A phenylalanine on a strand of the target, a DUF3800 domain-containing protein from Streptosporangiaceae, is the landmark of this binding site. The site also offers aliphatic side chains, several histidines and an arginine on a loop. The binder is a 94-residue minibinder.

Target sequence: MILPFSAYVDESMVLARSVYLLAAVLVAPHQADRYRAELRALLLRRQPRLHWRDENDKRRTQLVEAIAALRPSGIVVAGSRLDPKRQERARRKCMQCLLWELGDHHVVDVVFERRDRELDQRDHELAVALKGRHSIPPRLQLSWCDPKSEPLLWLPDIIAGAKSLAERGDDRFWSQLEVNMLVHSVEIR

Starting binder: MIYVEPEEDPELAAEIAETNGASSQFSGGFELNYLAMIVANSIDEEVPADVYEKFLRRNPRVRDDPEKRAALDAFYEKLLEINRRLRARRRAAQ

The landmark is target F5, and binder helix 2 lies against it through Y34, M37 and I38. All structures and binding effects here, however plausible, are computed rather than measured. Each mutant changes the binder and is compared with the parent, the best design so far.

## Mutant 1: positions 33, 43 and 90

As a result of N to F at position 33, I to Q at 43 and R to V at 90, predicted affinity falls. In the parent, N33 hydrogen-bonds to target S73 and the backbone of target R71, which a phenylalanine side chain cannot do. Binder I43 rests on target H30, which R90 only grazes. The mutant has no reliable pose, and no single change can be blamed.

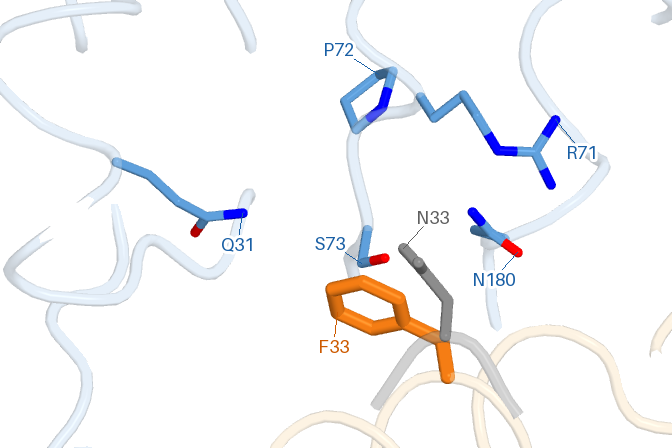
N to F at position 33 near target R71, S73 and N180, with the old side chain gray, the new one orange and target residues blue. The close-ups each come from a single predicted structure, whose polar contacts are dashed; only those that persist from model to model count as bonds in the text.

## Mutant 2: position 30

With F to D at position 30, the modelled grip on the target loosens. Binder F30, on helix 2, nestles among target S73, G74, I75, H105, N180, M181 and L182. Aspartate cannot be placed with confidence, but a small charged group probably suits this partly hydrophobic pocket poorly.

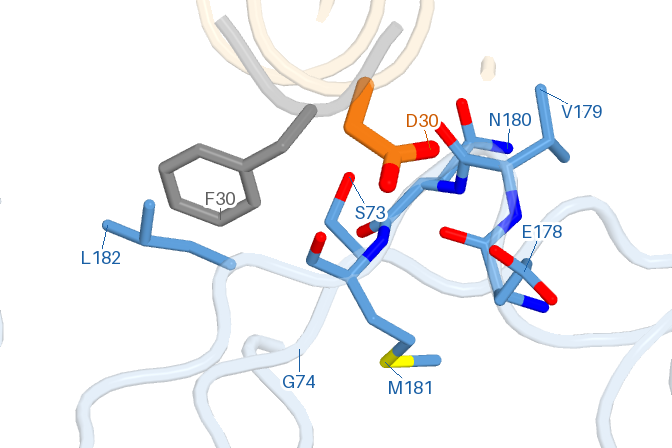
F to D at position 30, overlaid on the parent's pose, near target S73, G74 and L182.

## Mutant 3: positions 29, 42 and 43

Changing G to E at position 29, S to F at 42 and I to Y at 43 hurts predicted binding. All three sit in loops: G29 brushes target V179 and N180, S42 brushes target L3, and I43 lies against target H30. Larger side chains may crowd these spots, though there is no dependable structure to check.

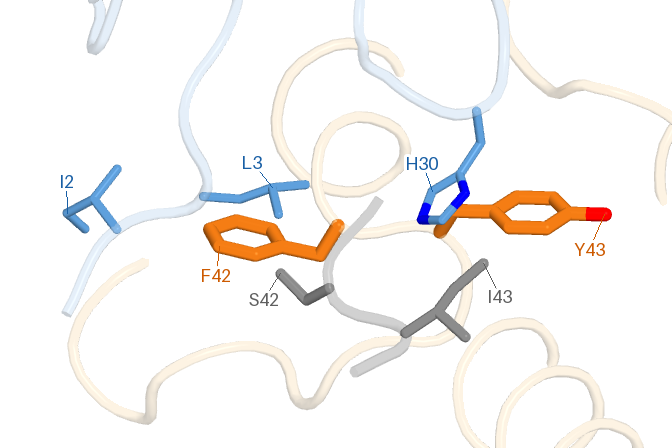
S to F at position 42 and I to Y at 43, overlaid on the parent's pose, near target I2, L3 and H30.

## Mutant 4: position 58

According to the structural model, R to Y at position 58 decreases binding. From helix 3, R58 forms a salt bridge with target D104 and a hydrogen bond to target H105. The new pose is uncertain, but neutral tyrosine cannot replace the charge pair, a likely cost.

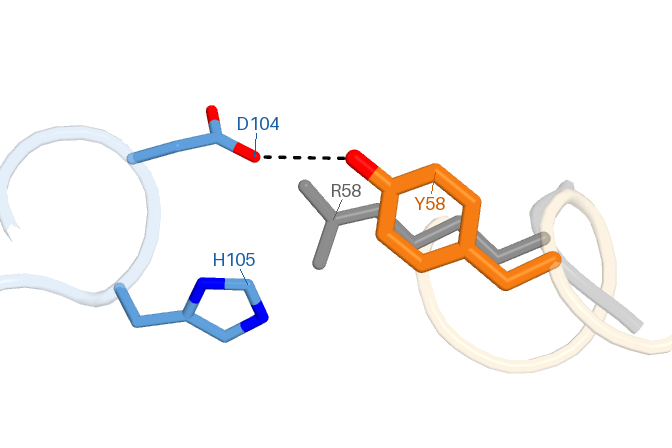
R to Y at position 58 beside target D104 and H105.

## Mutant 5: position 41

As a result of N to Y at position 41, predicted affinity rises. Both side chains reach from helix 2 to target L3, A28 and H30, and the ring presumably covers this largely nonpolar patch better than a small amide. The gain comes although binder Y34 loses contact with target L26. This mutant becomes the parent.

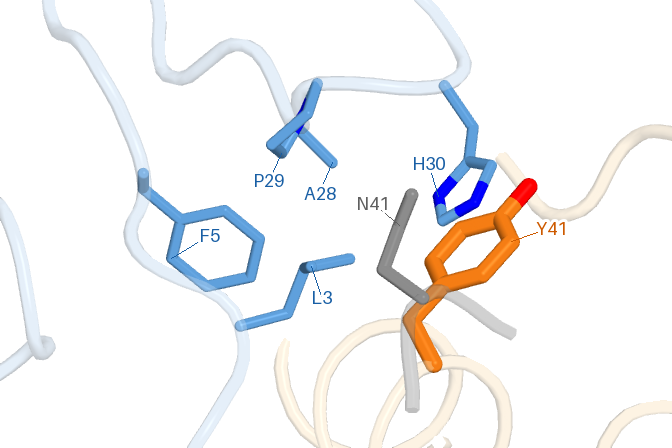
N to Y at position 41 near target L3, A28 and H30.

## Mutant 6: positions 30 and 31

With F to D at position 30 and E to D at 31, the computed grip loosens greatly. In this parent, F30 also reaches target L26, while E31 only skims target H105 and L182. No trustworthy pose emerges, and loss of the ring is the main suspect.

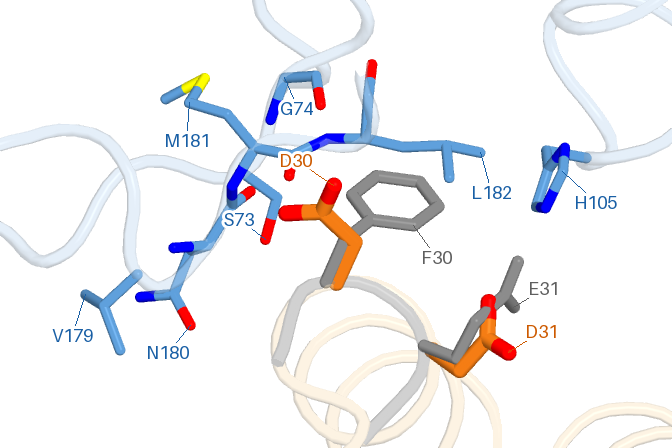
F to D at position 30 and E to D at 31, overlaid on the parent's pose, near target S73, H105 and L182.

## Mutant 7: position 30

The F to D change at position 30, made alone on the Y41 parent, badly hurts predicted binding. Again the binder cannot be placed reliably. A large loss therefore needs no change at 31, which supports the idea that this pocket needs hydrophobic bulk.

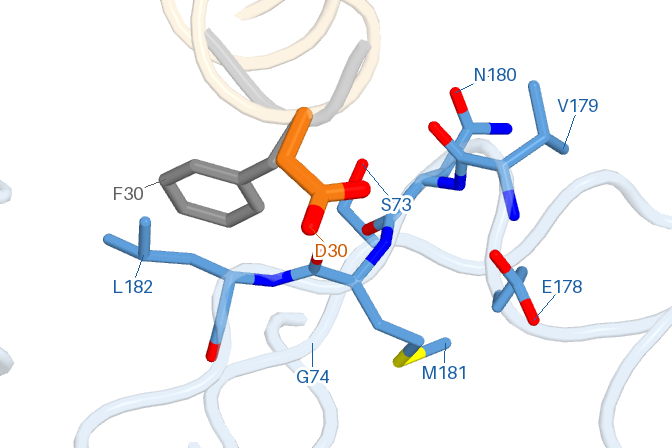
F to D at position 30, superimposed on the parent's pose, near target G74, M181 and L182.

## Mutant 8: positions 30 and 54

According to the model, F to N at position 30 with K to A at 54 sharply decreases binding. The pose is unresolved. Asparagine is neutral, hinting that charge is not the whole problem at 30. However, alanine also removes the salt bridge from binder K54 to target D104, so the effects cannot be separated.

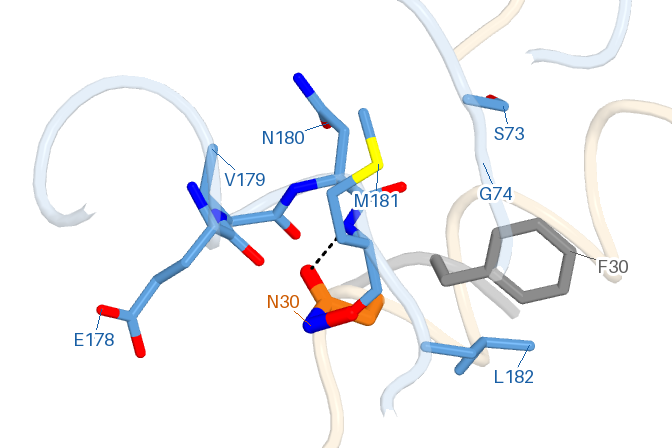
F to N at position 30 near target S73, G74 and L182.

## Mutant 9: positions 20, 34 and 37

As a result of N to D at position 20, Y to V at 34 and M to L at 37, predicted affinity rises greatly. On helix 1, D20 makes a salt bridge with target R71 where N20 had a backbone hydrogen bond. On helix 2, V34 stays against target F5 but gives up the tyrosine's contacts with target H105 and H106. Binder L37 keeps target F5 and adds target Q31.

Elsewhere, binder F30 and N33 lose their packing against target M181 and N180, respectively. The charge pair and compact aliphatic packing plausibly outweigh these losses, but no change is isolated. All three pass into the new parent.

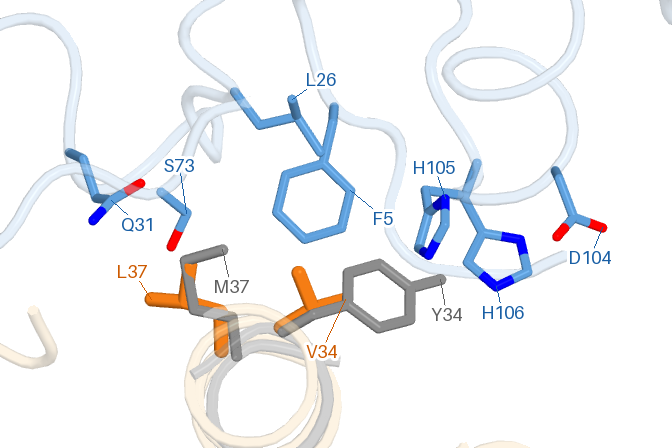
Y to V at position 34 and M to L at 37 near target F5, Q31 and H105.

## Mutant 10: positions 27, 38 and 43

With S to P at position 27, I to V at 38 and I to L at 43, the expected grip neither tightens nor loosens appreciably. Loop position 27 has no lasting target contact either way. Binder V38 keeps target F5 and adds target I2, while L43, like I43 in this parent, merely grazes target H30. The parent stays.

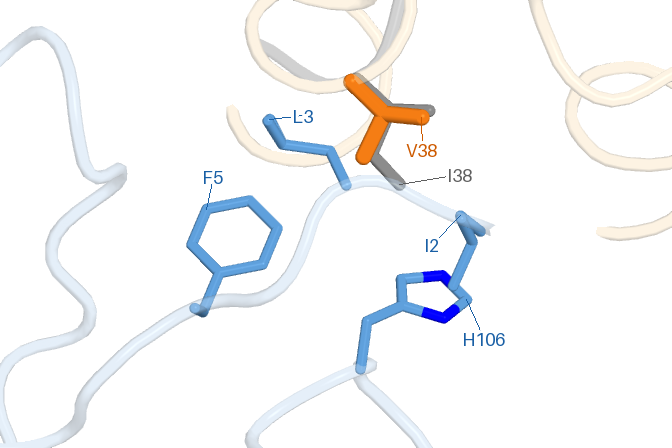
I to V at position 38 near target I2 and F5.

## Mutant 11: positions 3 and 37

Changing Y to E at position 3 and L to F at 37 severely hurts predicted binding. Binder position 3 trades target R34 for H30. The bulkier F37 leaves target Q31 and meets target P4, F5, A28 and H30.

The whole binder shifts. It gains contacts with target M1, H105 and H106, but D20 loses its salt bridge and the binder's own M1 lets go of target Y35 and R71. The ring may wedge helix 2 out of place, though E3 could also contribute.

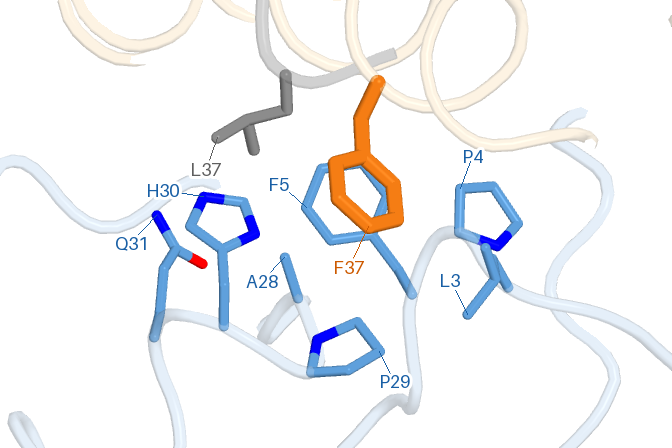
L to F at position 37 near target P4, F5, A28 and H30.

## Mutant 12: position 3

In the model, Y to W at position 3 decreases binding. The larger ring keeps target R34 and adds target H30, but binder M1 loses its backbone hydrogen bond to target Y35 and its contact with target R71. Fitting tryptophan seems to disturb the binder's N-terminal loop.

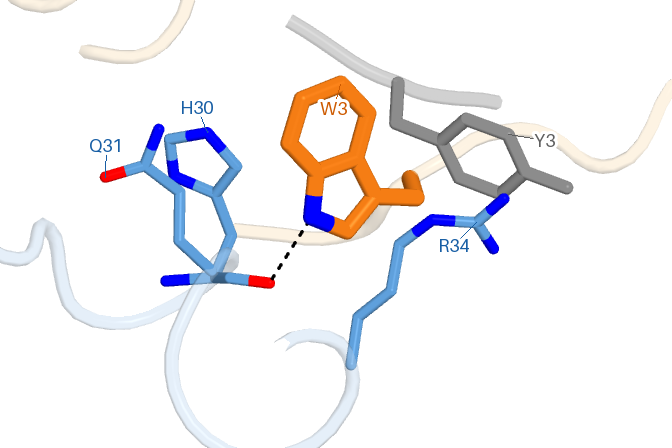
Y to W at position 3, with the parent overlaid on the new pose, near target H30, Q31 and R34.

## Mutant 13: position 4

After V to I at position 4, predicted affinity is essentially neither gained nor lost. Neither side chain engages the target consistently from this loop, and the change is not kept.

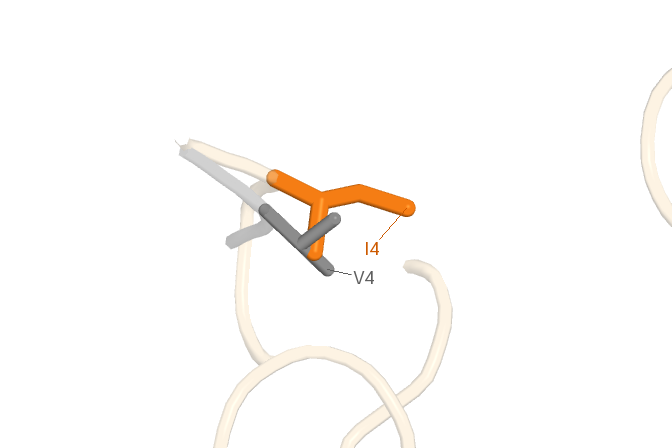
V to I at position 4, with no target residue near enough to draw.

## Mutant 14: position 38

With I to V at position 38 alone, the modelled grip stays about the same. Both residues lie against target F5, so isoleucine's extra carbon appears dispensable. The parent retains I38.

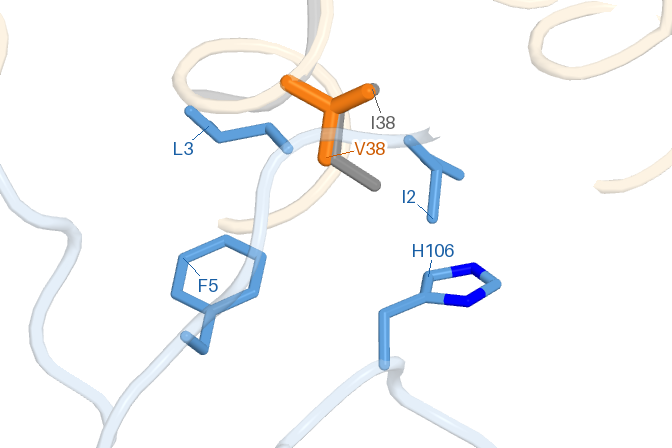
I to V at position 38 near target I2, L3, F5 and H106.

## Mutant 15: positions 4 and 23

Changing V to I at position 4 and S to Q at 23 helps predicted binding. On helix 1, S23 scarcely reaches target R71 in the parent, whereas the longer Q23 hydrogen-bonds to it. Binder M1 stops packing against that arginine. Since I4 is neutral alone and still lacks a stable contact, glutamine is the likely cause. Both changes enter the new parent.

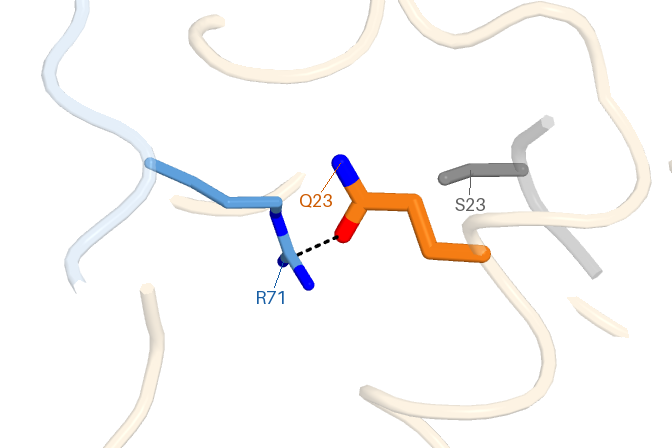
S to Q at position 23 beside target R71.

## Mutant 16: position 42

According to the model, S to F at position 42 greatly decreases binding. Serine lightly touches target L3, whereas the ring settles on target M1. Contacts appear elsewhere with target H30, H106 and N180, but binder Q23 loses its bond to target R71, and binder E45 and P48 leave target L3 and I2. Bulk here probably disrupts the loop's fit, and the parent stays.

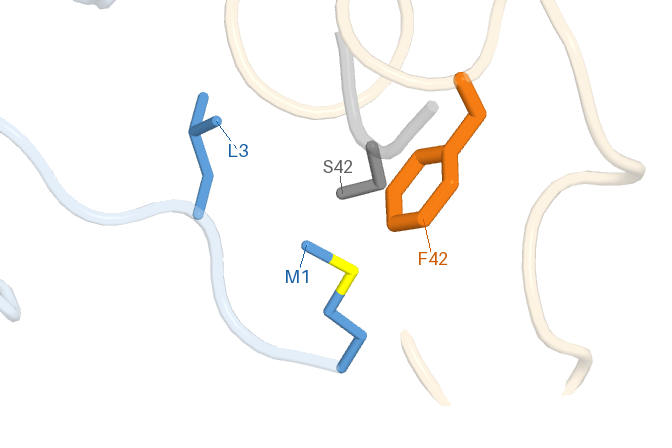
S to F at position 42 near target M1 and L3.

## What the target wants

The best design comes from mutant 15 and is predicted to bind far better than the start, with a confidently modelled interface. Its new residues are I4, D20, Q23, V34, L37 and Y41.

Final binder: MIYIEPEEDPELAAEIAETDGAQSQFSGGFELNVLALIVAYSIDEEVPADVYEKFLRRNPRVRDDPEKRAALDAFYEKLLEINRRLRARRRAAQ

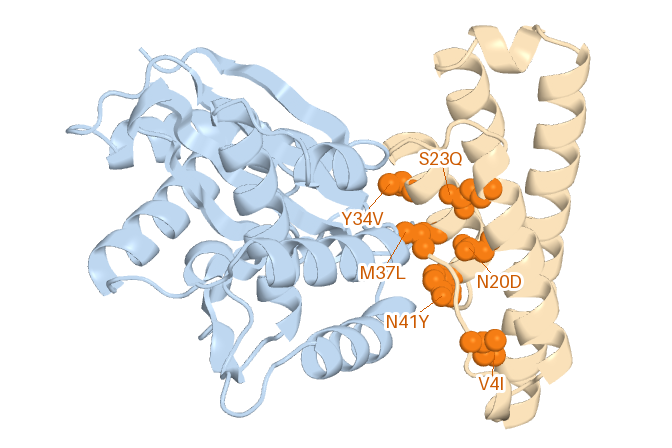
The final complex, with the target pale blue, the binder pale orange and side chains that differ from the start as orange spheres.

The predictions favor an interface built on binder helix 2: phenylalanine at 30 in the pocket around target I75 and L182, tyrosine at 41 against target L3 and H30, and compact aliphatic residues at 34, 37 and 38 around target F5. They also favor polar partners for target R71, namely an acid at 20, glutamine at 23 and asparagine at 33, plus arginine at 58 facing target D104. Support for the choices at 20, 33, 34 and 37 comes only from combined changes.

They disfavor small polar or acidic residues at 30, tryptophan at 3, phenylalanine at 42 and possibly phenylalanine at 37. On this target, a larger side chain is favored only where it leaves the surrounding contacts largely intact.